Biochemist: One target tyrosine touches both helices of this 88-residue minibinder. The target is a bacterial Lcl C-terminal domain-containing protein.

Target sequence: MKGGQTMTKKFVLSILVLSFALSIAHTSNAALFDRGGGLIYDDLLDITWLQYANYSGQTMTWDDATDWVGNLDYHGFDDWRLPVSDITCSGPDCINSEMGHLFYTEGVTSDTPGIFMDVKPSMYWSSTESPGNAAQAWRFSFKYGTQGESLKTLGRYAWAVRDGDSAPPVVPEPISSALFITGGVTLGIRRFLGKQTD

Starting binder: SELEREIIELQAIVEQYRRAAEDLEEAVEELKEKVKEAKERGDFEEAAYNQRILDPVSKAWKIVDSTLAALQRELKRLQEELAEMLAQ

Folding the sequences together gives this model.
């Protein structure tokens, strides 16, 4: 295929330029906060990612990954889990899956890992099992930015997350938030408050 | 313009290749597991059968993956060209 020469060029502008500009405006790390000690808080999802995307150091079956994350004690937290997936989406652009959010909304990839360490260009297990097939679970490819279902017996990486923030309450959070909000965090608060949750 | 249309069309092609690459990679990994399990059971006829499928599927995956990389580079180049035109 002769690539760009065979495509119609006429009216990409209204969609692609706006999408491209919006993609740039949604640069990675705007919603990620380094809590120190390998704890990265994602305020849009209200979860904490382990900074080390491959803390186990190996691929595991789904059962082994589930057991590993369930037994993980890191910095006094023991409520780690695998990320959840949106079962209504497969392939690329699954922004409502936790790993899809990290990839597409925060811009975290194996080539541009940002604040994260050891992001493999490979597949990562989801905690979400296949609703129609108990032998399968969901997984996300950080190589292709795609999700799908895999046989639980295959070896995939495991990225530990936990619900909520992991910052210790050393300084009262309202005071710290107020000090940062006046400067530049207004955007983050608007994105958080913009969610339509009852 | 023609550049804008080219970008839209290339994005659609890239999307198709990403789906295909994922499907092929998954198939390769499943076939590798089948070959491994068959060898562990001593069923070398089944291992050979699955290996005969694995080999061409693996080659297809490598071709699709390398083609995808080339398409992604061209898409990035066109997007940078458009951004430069708009920033003038």
């Amino acid at each position: 295929m002769k690539g760009g020469q065979t495509m119609t060029k006429k009216f990409v502008l209204s969609i692609l330029v706006l999408s491209f500009a919006l993609s740039i405006a949604h640069t990675s790390n705007a919603a990620l906060f380094d809590r120190g000690g390998g704890l990265i808080y994602d305020d849009l999802l209200d979860i904490t990612w382990l900074q080390y995307a491959n803390y186990s150091g190996q691929t595991m079956t789904w059962d082994d990954a589930t057991d590993w994350v369930g037994n993980l004690d890191y910095h006094g937290f023991d409520d780690w889990r695998l990320p959840v997936s949106d079962i209504t989406c497969s392939g690329p652009d699954c922004i409502n899956s936790e790993m899809g959010h990290l990839f597409y909304t925060e811009g975290v990839t194996s080539d541009t890992p940002g604040i994260f360490m050891d992001v493999k260009p490979s597949m990562y297990w989801s905690s979400t099992e296949s609703p129609g097939n108990a032998a399968q679970a969901w997984r996300f490819s950080f190589k292709y930015g795609t999700q799908g279902e895999s046989l639980k017996t295959l070896g995939r990486y495991a990225w530990a997350v936990r619900d909520g923030d992991s910052a210790p309450p050393v300084v009262p959070e309202p005071i710290s938030s107020a000090l940062f909000i006046t400067g530049g965090v207004t955007l983050g608060i608007r994105r958080f408050l913009g969610k339509q949750t009852d | 313009s023609e550049l804008e249309r080219e970008i839209i069309e290339l994005q659609a092609i890239v999307e198709q290749y990403r789906r295909a690459a994922e499907d092929l990679e998954e198939a390769v990994e499943e076939l590798k597991e089948k070959v491994k399990e068959a060898k562990e059971r001593g069923d070398f006829e089944e291992a050979a059968y699955n290996q005969r499928i694995l080999d061409p599927v693996s080659k297809a995956w490598k071709i699709v993956d390398s083609t995808l990389a080339a398409l992604q580079r061209e898409l990035k180049r066109l997007q940078e060209e458009l951004a430069e035109m708009l920033a003038q």

How does the binder sit around that tyrosine?

Structural biologist: The structures and binding effects are all predictions rather than measurements, and they may be mistaken. The tyrosine is the target's Y144, which meets R18 and A21 from binder helix 1 and W61, D65 and L68 from helix 2. Nearby, the binder's E22, E26 and D65 form salt bridges with a basic group of target residues: R139, K143 and R156.

Biochemist: What does the mutation E25Y do in helix 1?

Structural biologist: It ranks worse than the start. E25 rests against the target's M123, whereas the tyrosine candidate cannot be placed reliably. The ring may be too bulky there, but that is an inference.

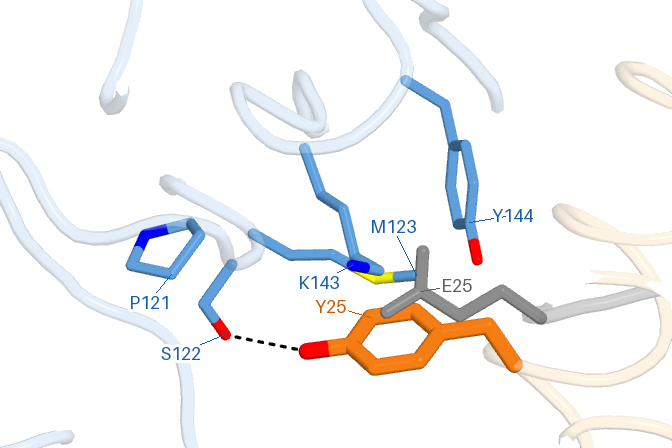
E25Y beside target M123, K143 and Y144, with the old side chain gray, the new one orange and target residues blue. In every panel, a dashed line is a polar contact in that particular model; only those that persist from model to model count as bonds in the text.

Biochemist: And E29D, a turn further along?

Structural biologist: That scores far above the start and becomes the best design so far. E29 only grazes the target's L154 and R156, while D29 lies against R156 and forms a salt bridge with it. Aspartate is one methylene shorter, which seems to put the same charge in a better place.

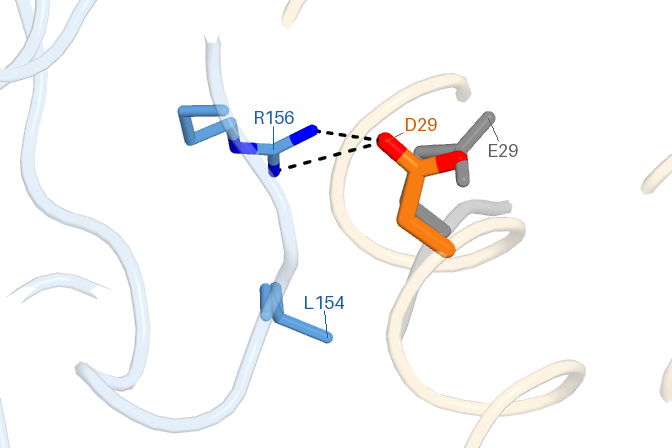
E29D with target L154 and R156.

Biochemist: With D29 carried forward, how does the charge reversal E33K fare?

Structural biologist: It ranks about the same. This helix 1 position touches the target's L154, and lysine adds T153. The binder shifts, bringing its D29 against target L154 and taking its E4 off target L13, for no net gain. E33 stays.

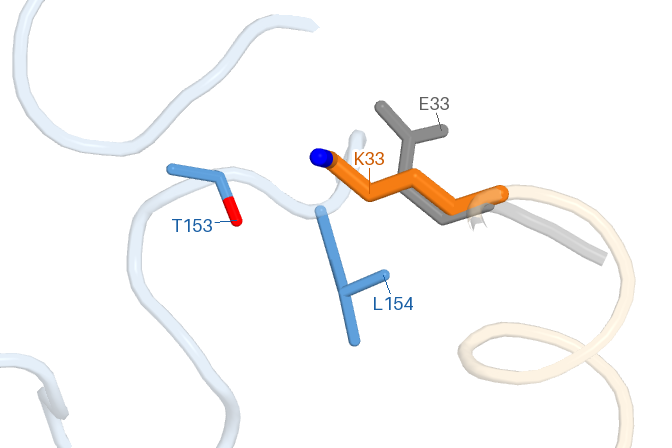
E33K with target T153 and L154.

Biochemist: What about E30F on the same helix?

Structural biologist: It is predicted to impair binding severely. E30 lies against the target's L151, which might look like a good partner for phenylalanine, yet the candidate has no dependable pose. That leaves no new contacts to explain the drop.

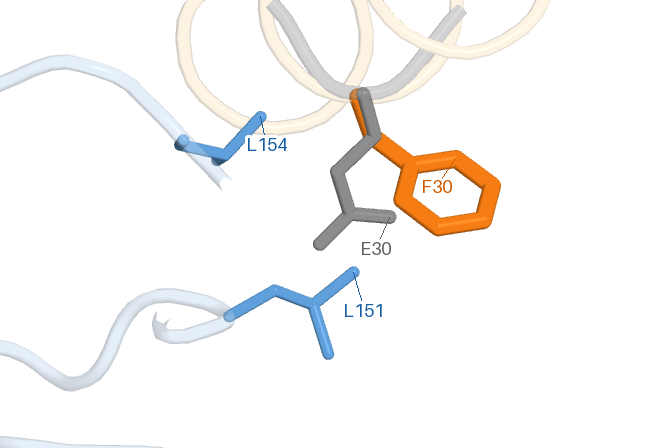
E30F laid onto the earlier design's pose, with target L151 and L154.

Biochemist: How does E4M do, near the start of helix 1?

Structural biologist: It scores about level with the best design so far and is not kept. Glutamate touches the target's L13, and methionine reaches both L13 and L16, but the extra nonpolar contact brings no evident advantage.

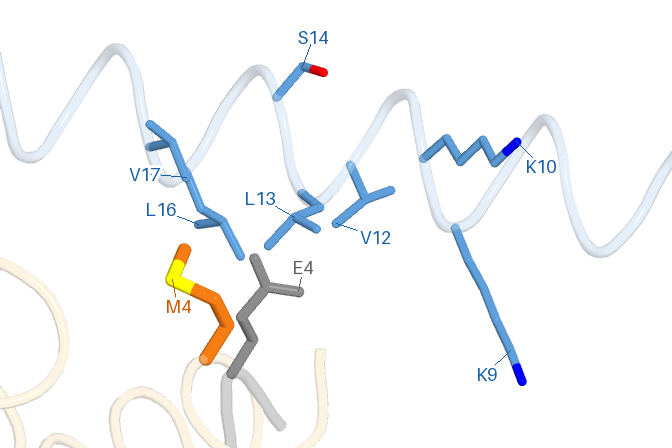
E4M with target residues including V12, L13 and L16.

Biochemist: And nearby, E6R?

Structural biologist: The ranking hardly moves. Neither side chain makes lasting contact with the target, which probably explains why the charge can be reversed. E6 remains.

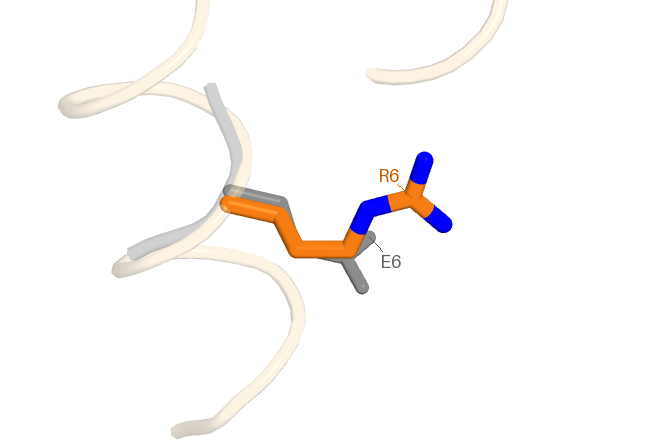
E6R, with no target residue close enough to be drawn.

Biochemist: What happens with I8L, a swap between isomers?

Structural biologist: Predicted binding is essentially unchanged. I8, in helix 1, sits against the target's V12 and L16. With leucine the binder shifts and the position has no consistent partner, so those contacts appear dispensable. I8 is retained.

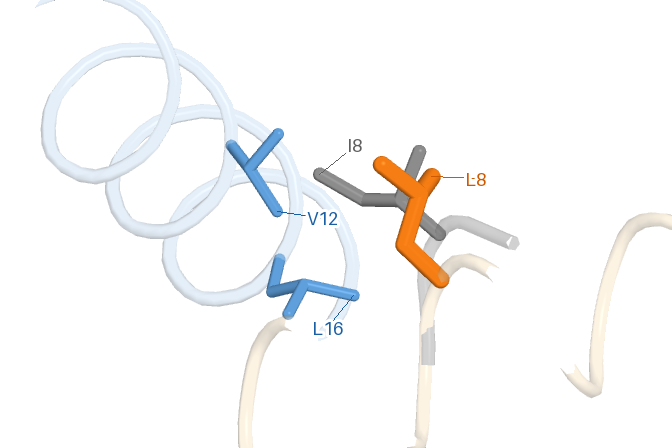
I8L with target V12 and L16.

Biochemist: What does E22N do in the middle of helix 1?

Structural biologist: It scores below the best design so far. E22 forms a salt bridge with the target's R139 and a hydrogen bond with T146. Asparagine hydrogen-bonds to both but has no charge to pair with the arginine. The binder also shifts, its D29 gaining target L154 and its E4 losing target L13. Plausibly, nothing asparagine adds makes up for the lost salt bridge.

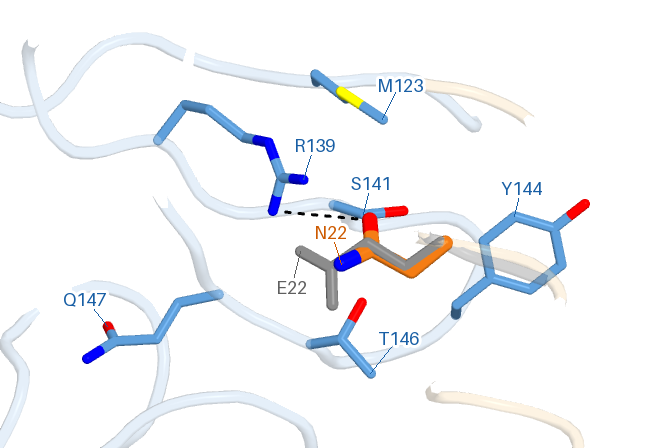
E22N with target R139, Y144 and T146, the old binder laid onto the new pose.

Biochemist: And the acid-to-amide mutation D29N?

Structural biologist: That candidate ranks far worse. D29 pairs with the target's R156, and with asparagine no trustworthy arrangement of the complex emerges. The two side chains are nearly the same size, so together with the glutamate result, this suggests that position 29 needs both a negative charge and a short reach.

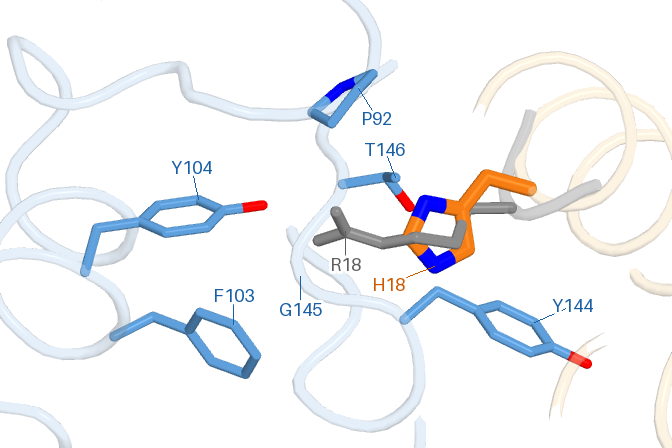
R18H with target P92, Y104, Y144 and T146.

Biochemist: How does R18H compare?

Structural biologist: It also ranks far worse than the best design so far. From helix 1, R18 hydrogen-bonds to the target's Y104 and the backbone of Y144. Histidine, shorter and mostly neutral, only brushes target P92, Y144 and T146. The binder shifts, separating its R19 from target P92 and loosening its E22 against T146. Its E15 also moves away from the like-charged target D93, evidently without making up for the losses.

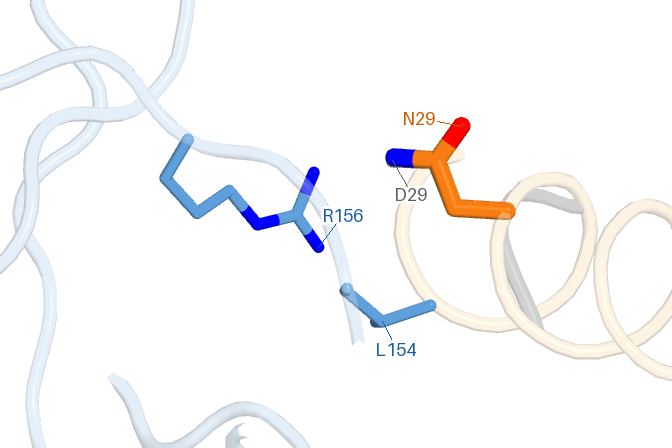
D29N laid onto the earlier design's pose, with target L154 and R156.

Biochemist: Back at position 22, what about E22S?

Structural biologist: It is predicted to improve binding, making E22S/E29D the best design so far. Serine gives up the salt bridge to target R139, keeps the hydrogen bond to T146 and fits against Y144. As the binder shifts, its R18 settles onto target Y104 and its E4 draws back from L13. Asparagine also lacks the salt bridge, so serine's advantage may be a size that allows a closer fit at the tyrosines.

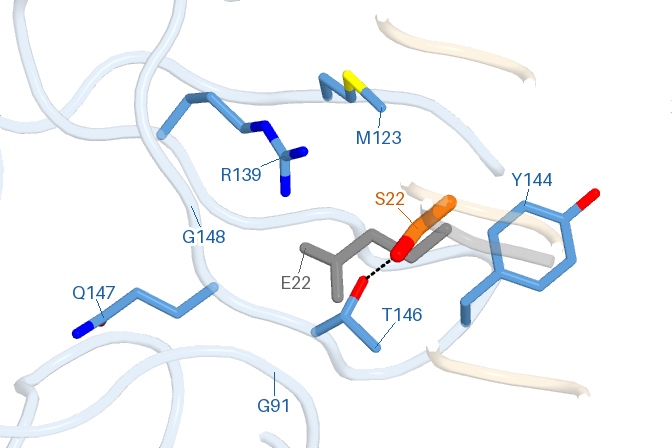
E22S with target R139, Y144 and T146.

Biochemist: With both mutations in place, what does E33L do?

Structural biologist: It ranks about the same and is left out. Leucine keeps the contact with target L154 and adds T153, as lysine does. Meanwhile the binder's D29 leans on L154 in place of R156, so gains and losses may cancel.

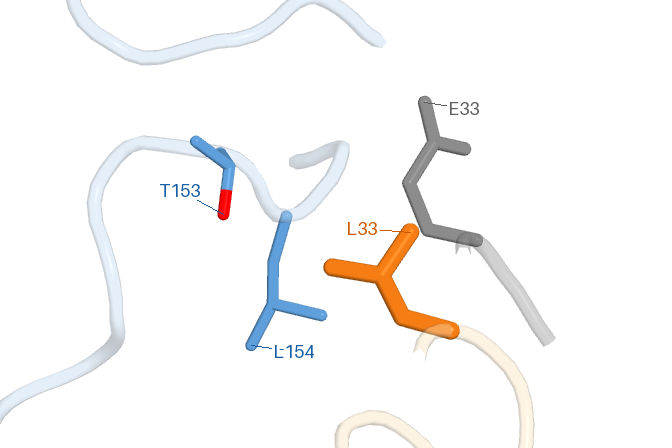
E33L with target T153 and L154.

Biochemist: And an aromatic ring at position 4, E4F?

Structural biologist: No appreciable change in binding is predicted. E4 now only skims the target's L13, while phenylalanine rests on V12. As with methionine, hydrophobic contact with this target helix earns nothing, and E4 stays.

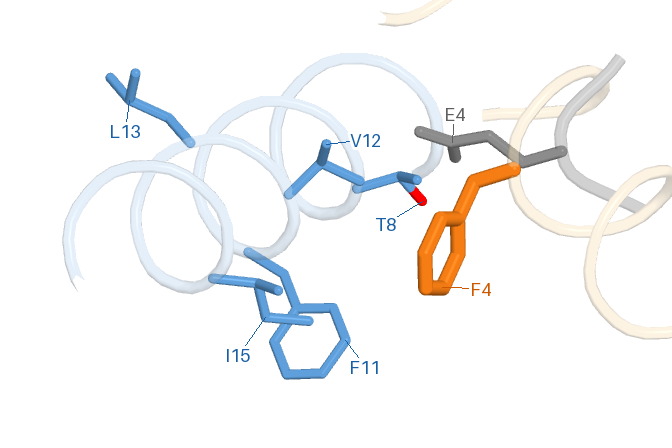
E4F with target F11, V12 and L13.

Biochemist: What about the same ring as E33F?

Structural biologist: It scores roughly level with the best design so far. However, the binder adopts a different pose, with position 33 against the target's Y144 instead of L154. The tie therefore says little about how the ring fits the original site, and it is not carried forward.

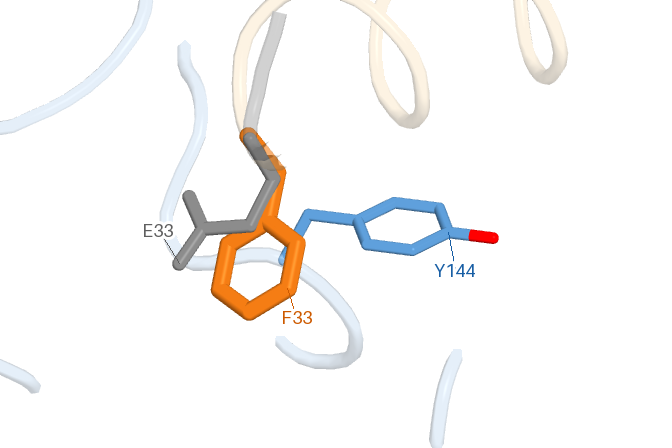
E33F with target Y144, the old binder laid onto the new pose.

Biochemist: How does R18K fare?

Structural biologist: It ranks about even. Lysine loses arginine's hydrogen bonds to target Y104 and the Y144 backbone, and makes only glancing contact with Y144 and T146. Those bonds alone therefore seem unable to explain the histidine result. A long, positive side chain may be what counts, although the two candidates also differ at position 22. R18 is kept.

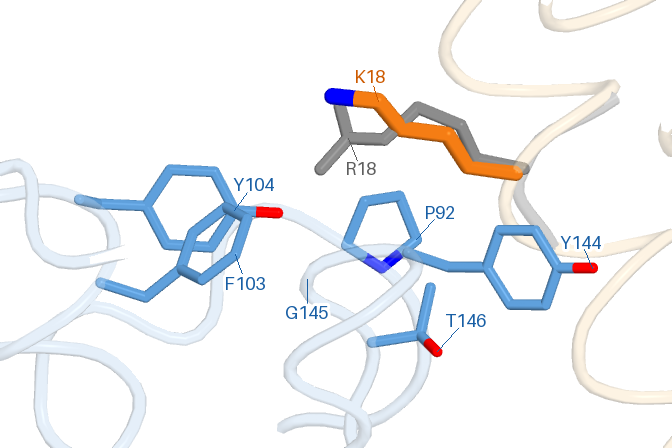
R18K with target Y104, Y144 and T146.

Biochemist: And next door, R19K?

Structural biologist: Predicted binding stays much the same. R19 hydrogen-bonds to the backbone of target S90 and lies against P92, whereas lysine scarcely reaches P92 and T146. The binder's R18 gains contact with target Y144, which may compensate. R19 remains.

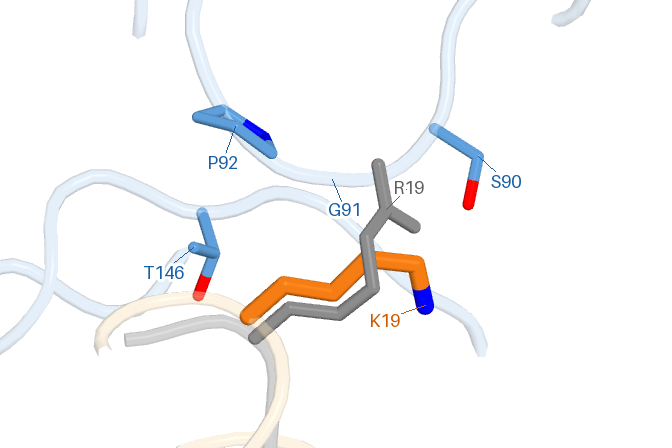
R19K with target S90, G91, P92 and T146.

Biochemist: What does K76R do in helix 2?

Structural biologist: It scores about the same and is not adopted. The pose shifts, but neither residue holds a contact with the target, consistent with a position outside the interface.

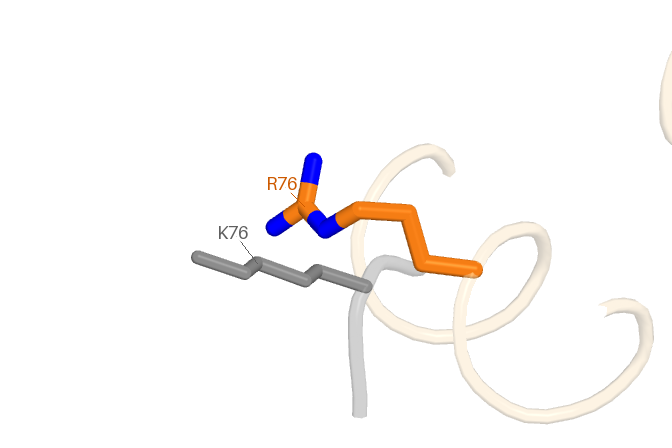
K76R, with no target residue close enough to be drawn.

Biochemist: And D65I, on that helix too?

Structural biologist: It scores far below the best design so far. D65 forms a salt bridge with the target's K143, and both touches and hydrogen-bonds to Y144. The isoleucine candidate yields no convincing pose. Its side chain can make neither polar interaction, which is a likely reason.

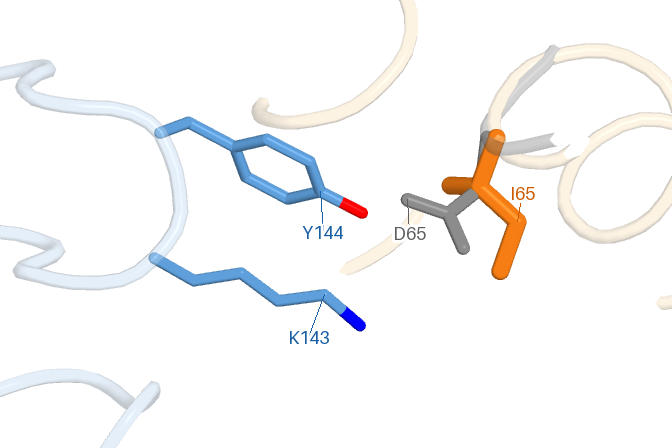
D65I laid onto the earlier design's pose, with target K143 and Y144.

Biochemist: Which design ranks best overall?

Structural biologist: E22S/E29D, which ranks far better than the start and has a confidently predicted interface.

Its sequence: SELEREIIELQAIVEQYRRAASDLEEAVDELKEKVKEAKERGDFEEAAYNQRILDPVSKAWKIVDSTLAALQRELKRLQEELAEMLAQ

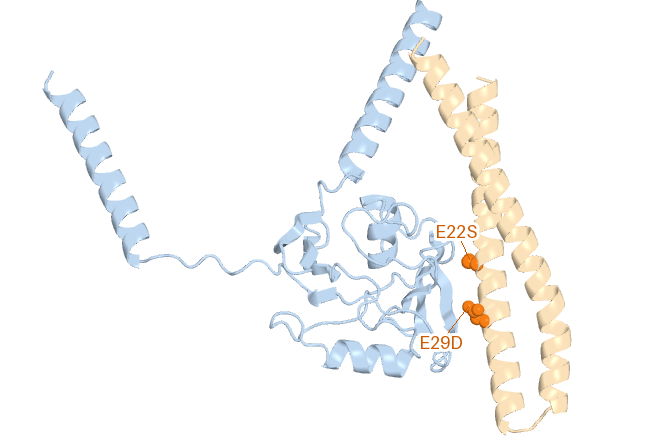
The whole E22S/E29D complex, with the target pale blue, the binder pale orange and the side chains that differ from the start as orange spheres.

Biochemist: So what does this target want from a binder?

Structural biologist: The predictions favor well-placed acids facing its basic residues: binder D29 against target R156, and binder D65 against target K143 and Y144. They also favor a small hydrogen-bonding residue, serine, at binder position 22 beside target Y144 and T146, and arginine or lysine at position 18. The binder's E26 pairs with target R139 and R156, and its A21, W61 and L68 surround Y144, though no candidate tests those positions.

They disfavor glutamate or asparagine at 29, asparagine at 22, histidine at 18, isoleucine at 65, and the aromatic replacements at 25 and 30. Extra hydrophobic contact at 4 or 33 brings no predicted benefit. The favored binder fits closely around the target's tyrosine and meets the nearby positive charges with acids of suitable length.